Target, a thioesterase domain-containing protein from Pseudovibrio (possibly one domain of it): MDVKVMSGLEFLKAMQKAGNRPPMAETMNVDIDCIEDGLVRFKCIPTNDHLNPGGTVHGGYAATALDSVLSLAVQTKLKDAFSFRGTSELNVKFIRPIKVGQVLYAEGRVVSMTRQTGISAGEILDEDGKIFAYASGTVMIKPES

Starting minibinder, 63 residues: MRIFVEPLPDGFRLRVELDDGESADDVLEYLKTFFRNMFRATVRKTGRDGDTIHARVRFQRSQ

Co-folded model of the target and the binder:
């Protein structure tokens, strides 16, 4: 049976099916909620280990979750999973403070694909749809024919 | 590099075609890092035929 070049979408779905939790996902206490063509969403539940000294969840937690879903959304658009290179720019607006134990959803979606980049945007929402953070970003890719 | 993937129940089998100038050792280290961090998986080279590397990726269960 011939092996094939795996698309980014197929690759991420294989990760989800395998049930293995990447080390960073374990550290951040996030899990895949949804993977679709051009869209990735994480379920996020911050812990005490993610606090800043002031007792709210560190802005870096939100930035990390958003970077992940924005970049993986671009991954889902790639014909070759290994054309992915990484985030070159991430712009985050912190809108509301996040607290330990909140059930949050970070969702990233592709805005535009060019030959060498993917542009994506997303937000962190709670279960009621209240927005806590917003981001946009540029993801570098290896050009695909 | 170009990577061809065969999904298996506990991982992947890879056939990796090296581009001109790519080091087999460098590519293998990249794959080991990539799969460890993406899947919590290990990568072992299983063979080489010219500019083609064969490798086995195995998922590790988090327990």
């Amino acid at each position: 049976m011939d092996v094939k070049v795996m698309s980014g979408l197929e690759f991420l779905k294989a990760m989800q099916k395998a049930g293995n939790r990447p080390p960073m996902a374990e550290t951040m206490n996030v899990d895949i909620d949804c993977i679709e063509d051009g869209l990735v969403r994480f379920k996020c539940i911050p812990t005490n280990d993610h606090l800043n000294p002031g007792g709210t969840v560190h802005g870096g937690y939100a930035a990390t979750a958003l970077d992940s879903v924005l970049s993986l959304a671009v991954q889902t658009k790639l014909k070759d999973a290994f054309s992915f290179r990484g985030t070159s720019e991430l712009n985050v607006k912190f809108i509301r403070p996040i607290k330990v134990g909140q059930v949050l959803y970070a969702e990233g979606r592709v805005v535009s694909m060019t030959r060498q980049t993917g542009i994506s945007a997303g937000e962190i929402l709670d279960e009621d749809g209240k927005i806590f953070a917003y981001a946009s970003g540029t993801v570098m890719i290896k050009p695909e024919s | 590099m170009r990577i061809f993937v065969e999904p298996l129940p506990d991982g992947f089998r890879l056939r990796v075609e090296l581009d001109d100038g790519e080091s087999a050792d460098d590519v293998l280290e990249y794959l080991k890092t990539f799969f460890r961090n993406m899947f919590r998986a290990t990568v072992r080279k299983t063979g080489r035929d010219g500019d083609t590397i064969h490798a086995r990726v195995r998922f590790q269960r988090s327990q």

The site combines the target's N-terminal stretch, Met1 to Met6, a hydrophobic patch around Phe11, Met15 and Phe82, and the segment from Asn20 to Glu26. The binder's first strand runs along the N-terminal stretch, while its helix and the following loop cover the rest. Structures and binding changes alike are computed, not measured, and reflect how a model judges each variant's interface.

Round 1 models Arg36Tyr, which appears to enhance binding. Arg36, on the binder's helix, only grazes target Pro23, whereas tyrosine rests against it, probably because a flat aromatic ring suits the proline ring. Binder Phe39 also gains contact with target Ala14. Tyr36 is carried forward.

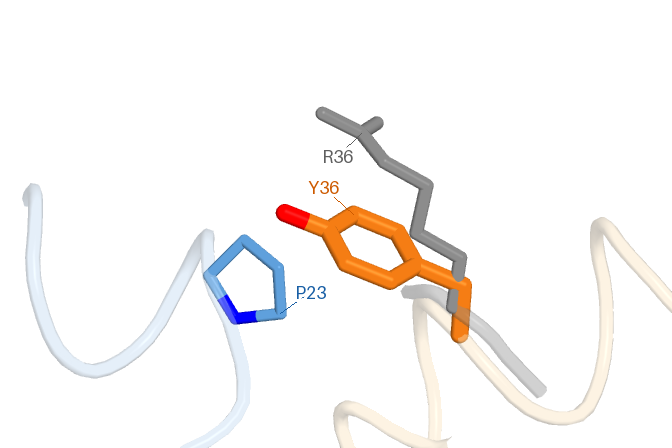
Arg36Tyr beside target Pro23, with the old side chain gray, the new one orange and target residues blue. These views use one predicted model apiece and draw its polar contacts as dashes; the description keeps to bonds found in a majority of the models.

With Met1Glu/Arg40Ala in round 2, the binder is predicted to bind less strongly. Binder position 1 only brushes target Lys142 either way. In the loop after the helix, Ala40 still touches target Pro23 but loses arginine's salt bridge with Glu26 and hydrogen bond to the Arg21 backbone. That is the likelier cause, though neither substitution is tested alone.

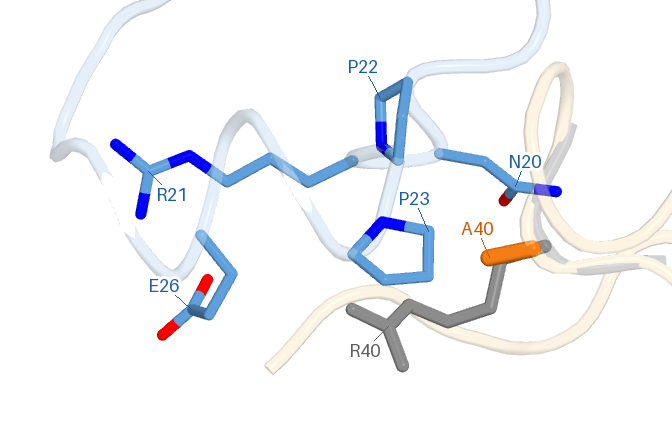
Arg40Ala with target Asn20 to Pro23 and Glu26.

Predicted binding after Phe59Tyr in round 3: improved. On the binder's fourth strand, phenylalanine meets only target Ala18 in the best design so far, while tyrosine reaches Asn20 too. A ring with a polar tip plausibly suits this partly polar edge. Tyr59 stays.

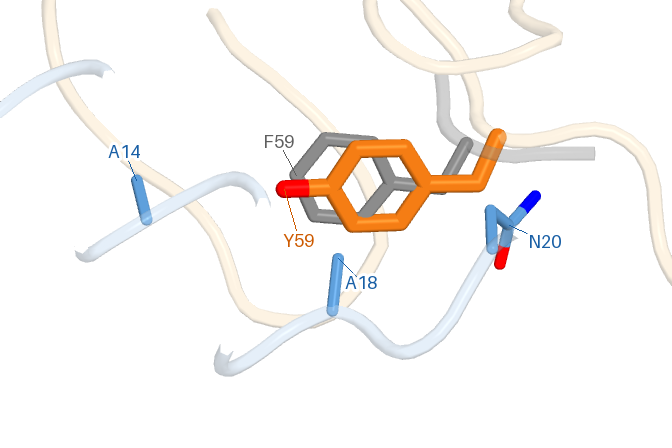
Phe59Tyr with target Ala14, Ala18 and Asn20.

Round 4 models Glu6Gln/Arg40Leu, which appears to leave binding about the same. Gln6 removes a negative charge near target Asp2, and Leu40 gives up arginine's polar bonds, with neither keeping a steady contact. The binder also sits differently, so this says little about either position in the original pose. The pair is dropped.

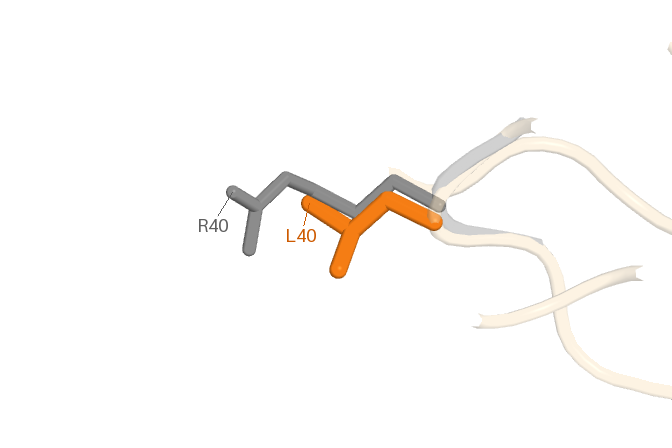
Arg40Leu, with the earlier binder laid onto the new pose and no target residue near enough to draw.

Given Phe4Val/Tyr36Ser/Phe39Trp/Arg40Asn in round 5, the binder is expected to bind far less strongly. The model cannot place it reliably. The contacts of Phe4 with the target's N-terminal stretch, Tyr36 with Pro23, Phe39 with the hydrophobic patch and Arg40 with Glu26 are all put at risk together, so no single cause stands out.

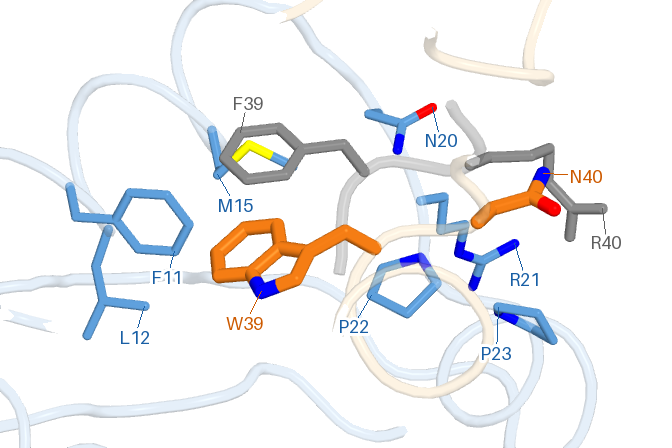
Phe39Trp/Arg40Asn with target Phe11, Leu12, Met15 and Asn20 to Pro23.

Computed binding after Phe34Gln in round 6: reduced. From the helix, Phe34 lies against target Phe11 and Phe82, while glutamine makes no lasting contact. A flexible polar side chain seems a poor replacement for a ring in this aromatic cluster, and Phe34 remains for now.

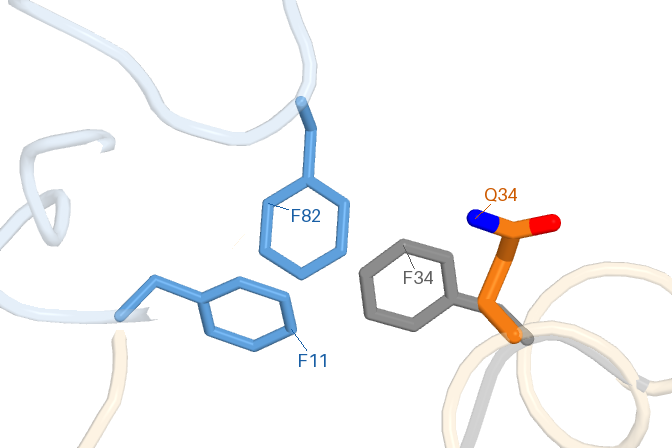
Phe34Gln with target Phe11 and Phe82.

Round 7 models Val5Ala/Glu6Lys, which appears to enhance binding. Ala5 loses valine's contact with target Phe11 but keeps Met6 and the backbone hydrogen bond with Lys4. Lys6 still lies along target Val3 and removes the like-charge pairing with Asp2. Relief of that repulsion may help, though the two effects cannot be separated. Both substitutions are kept.

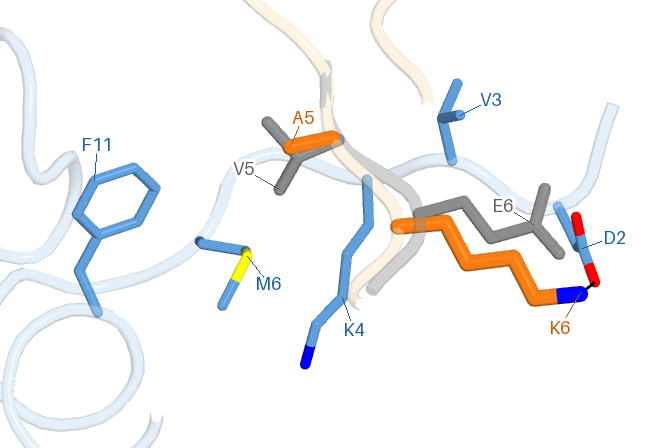
Val5Ala/Glu6Lys with target Asp2, Val3, Lys4, Met6 and Phe11.

With Pro7Ala/Phe34Tyr/Phe39Met/Gln60Glu in round 8, the binder is predicted to bind more strongly. Tyr34 preserves the ring contacts with target Phe11 and Phe82, and Met39 keeps Phe11, Met15 and the backbone hydrogen bond to Asn20. Ala7 loosens its contact with target Met6, and Glu60 loses a hydrogen bond to Asn20.

The new contacts arise elsewhere: binder Arg13 forms a salt bridge with target Asp2 and touches Val3, and binder Met38 reaches Phe11. A small settling of the interface may explain the gain, but no one substitution can be credited. All four enter the best design so far.

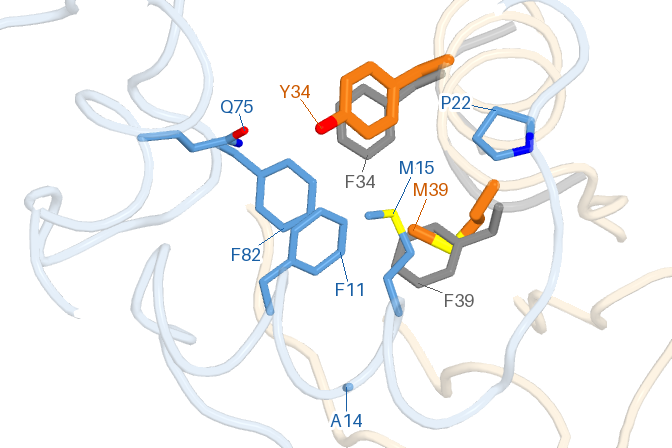
Phe39Met/Phe34Tyr with target Phe11, Ala14, Met15, Pro22, Gln75 and Phe82.

Predicted binding after Ile3Phe/Phe4Val/Phe35Trp/Arg61His in round 9: greatly reduced. No dependable binding arrangement emerges. Binder Ile3 and Phe35 both border target Phe82, so enlarging them could crowd it, while Val4 offers the N-terminal stretch less surface. Arg61 has no steady contact to lose. The set is discarded.

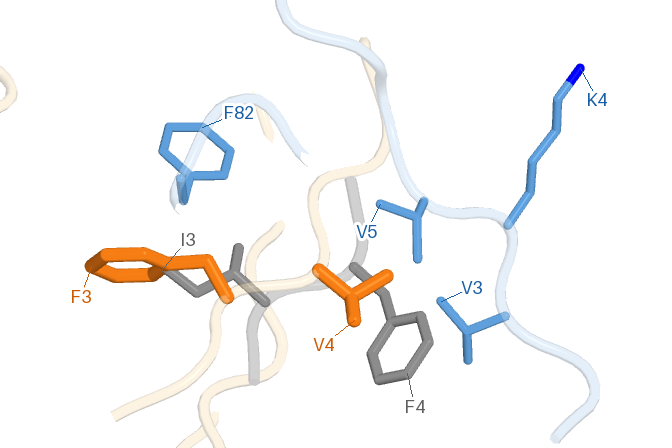
Phe4Val/Ile3Phe with target Val3, Lys4, Val5 and Phe82.

Round 10 models Phe35Tyr/Asn37Leu, which appears to impair binding severely. Tyr35 still meets target Phe11 and Phe82, and Leu37, like asparagine, only skims Pro22 and Pro23. Binder Ala5 loses target Met6, and Arg13 loses Val3. Burying a hydroxyl could be costly, but the contacts do not explain so large a drop.

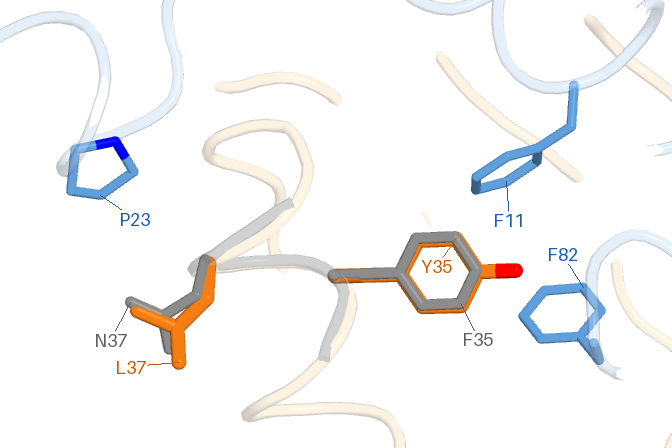
Phe35Tyr/Asn37Leu with target Phe11, Pro23 and Phe82.

Given Phe4Tyr in round 11, the binder is expected to bind about as strongly. Both rings lie along target Val3, Lys4 and Val5, though binder Arg13 slips off Val3. The hydroxyl apparently adds nothing useful, and Phe4 stays.

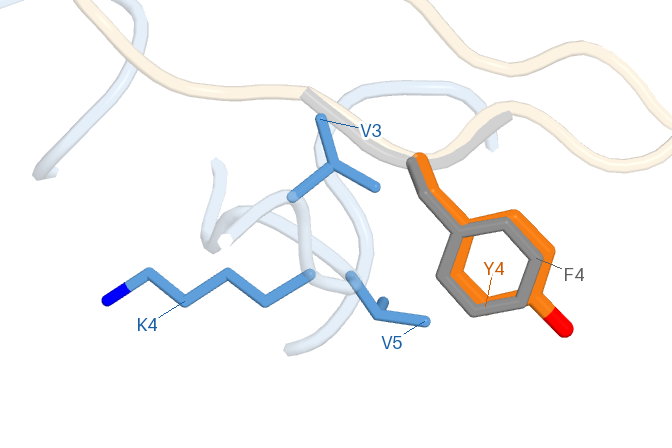
Phe4Tyr with target Val3, Lys4 and Val5.

Computed binding after Lys6Ile/Tyr59Lys in round 12: about unchanged. Ile6 gives up the salt bridge that Lys6 now makes with target Asp2 but adds contact with Met1. Lys59 trades target Ala18 for Gly19 and keeps Asn20. Contacts around the hydrophobic patch also shift, with gains and losses perhaps cancelling. Neither substitution is adopted.

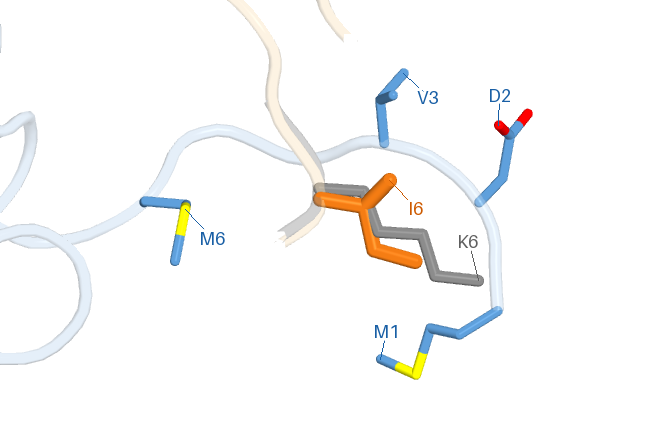
Lys6Ile with target Met1, Asp2, Val3 and Met6.

Round 13 models Phe4Leu, which appears to leave binding essentially unaffected. Leucine covers the same target residues, Val3 to Val5, suggesting that a sizeable hydrophobic side chain is enough here without a ring. Phe4 is retained.

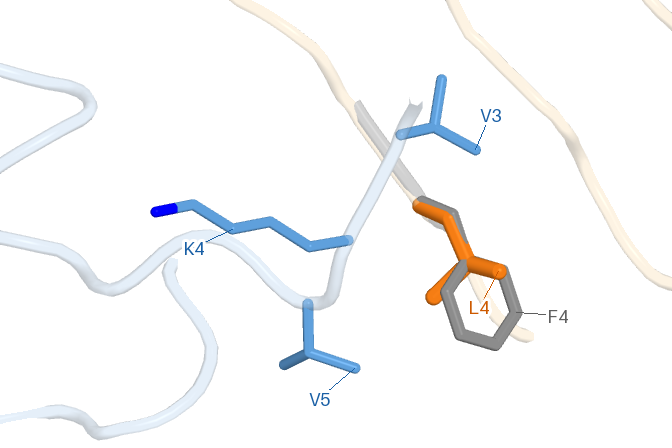
Phe4Leu with target Val3, Lys4 and Val5.

With Phe35Leu/Asn37Leu in round 14, the binder is predicted to bind far less strongly. Leu35 hardly reaches target Phe11 and Phe82, and Leu37 stays marginal beside Pro22 and Pro23. Binder Tyr34 also loses Phe11, and Met38 loses Met15. An underfilled aromatic cluster is a plausible cause, but Asn37Leu is shared with round 10 and could contribute to both drops.

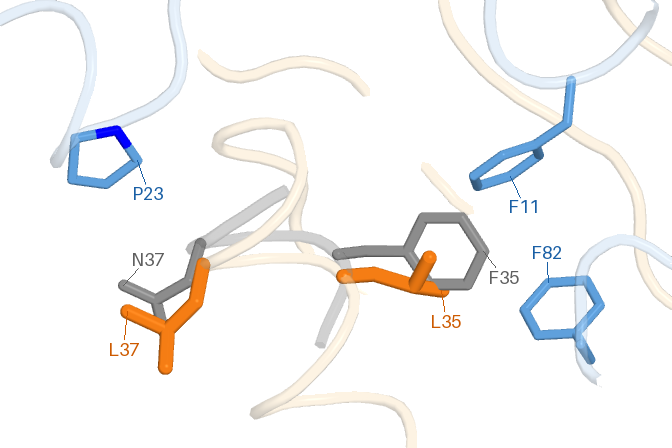
Phe35Leu/Asn37Leu with target Phe11, Pro23 and Phe82.

Predicted binding after Ala5Lys/Phe35Tyr/Tyr36Met/Tyr59Arg in round 15: greatly reduced. The binder's placement becomes uncertain. Lys5 would bring a long, charged side chain next to target Met6, Tyr35 alters the aromatic cluster, and Met36 and Arg59 remove the rings facing Pro23 and Ala18. Their separate effects are unknown, and none is kept.

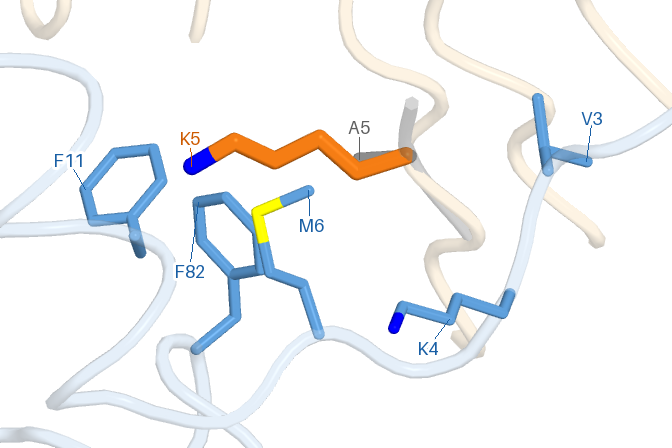
Ala5Lys laid onto the earlier design's pose, with target Val3, Lys4, Met6, Phe11 and Phe82.

Round 16 models Lys6Gln/Arg61Asn, which appears to leave binding much as it is. Gln6 loses the salt bridge with target Asp2 but touches Met1 and Val3, while position 61 stays clear of the target. As in round 12, that salt bridge seems dispensable. The pair is not adopted.

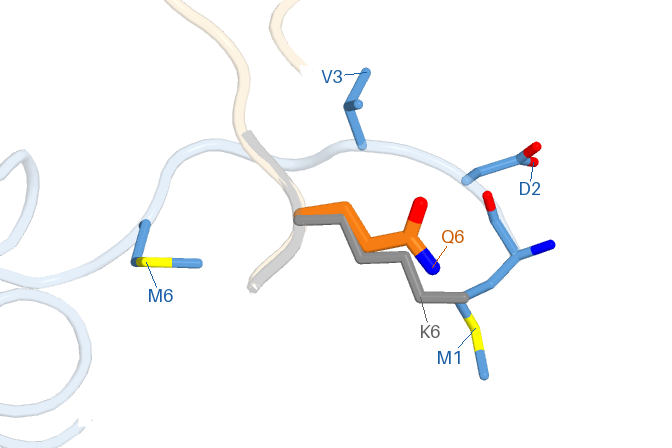
Lys6Gln with target Met1, Asp2, Val3 and Met6.

The best design overall comes from round 8 and carries Val5Ala/Glu6Lys/Pro7Ala/Phe34Tyr/Arg36Tyr/Phe39Met/Phe59Tyr/Gln60Glu. It is predicted to bind far better than the start, with a confidently modeled interface.

Final sequence: MRIFAKALPDGFRLRVELDDGESADDVLEYLKTYFYNMMRATVRKTGRDGDTIHARVRYERSQ

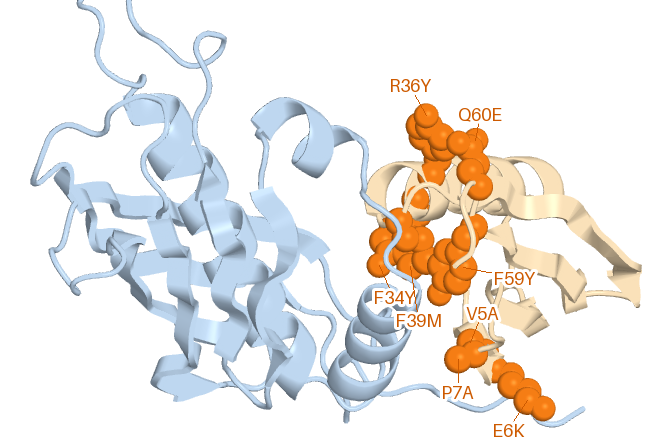
The final complex, with the target pale blue, the binder pale orange and side chains that differ from the start as orange spheres.

The predictions favor a binder that covers target Phe11, Met15 and Phe82 with hydrophobic side chains: an aromatic ring at 34, phenylalanine at 35 and methionines at 38 and 39, flanked by Ile3 and Phe12. At the edges, they favor tyrosine at 36 against target Pro23, tyrosine at 59 against Ala18 and Asn20, and, less certainly, arginine at 40 to pair with Glu26.

Along the target's N-terminal stretch, the favored binder has phenylalanine, tyrosine or leucine at 4, a small residue at 5 with its backbone bonded to target Lys4, and a positive or neutral residue at 6, with binder Arg13 facing target Asp2. The predictions argue against glutamine at 34 and, tentatively, a negative charge at 6. Replacing Phe35 or introducing Leu37 or Val4 is also best avoided, although each is seen only alongside other substitutions.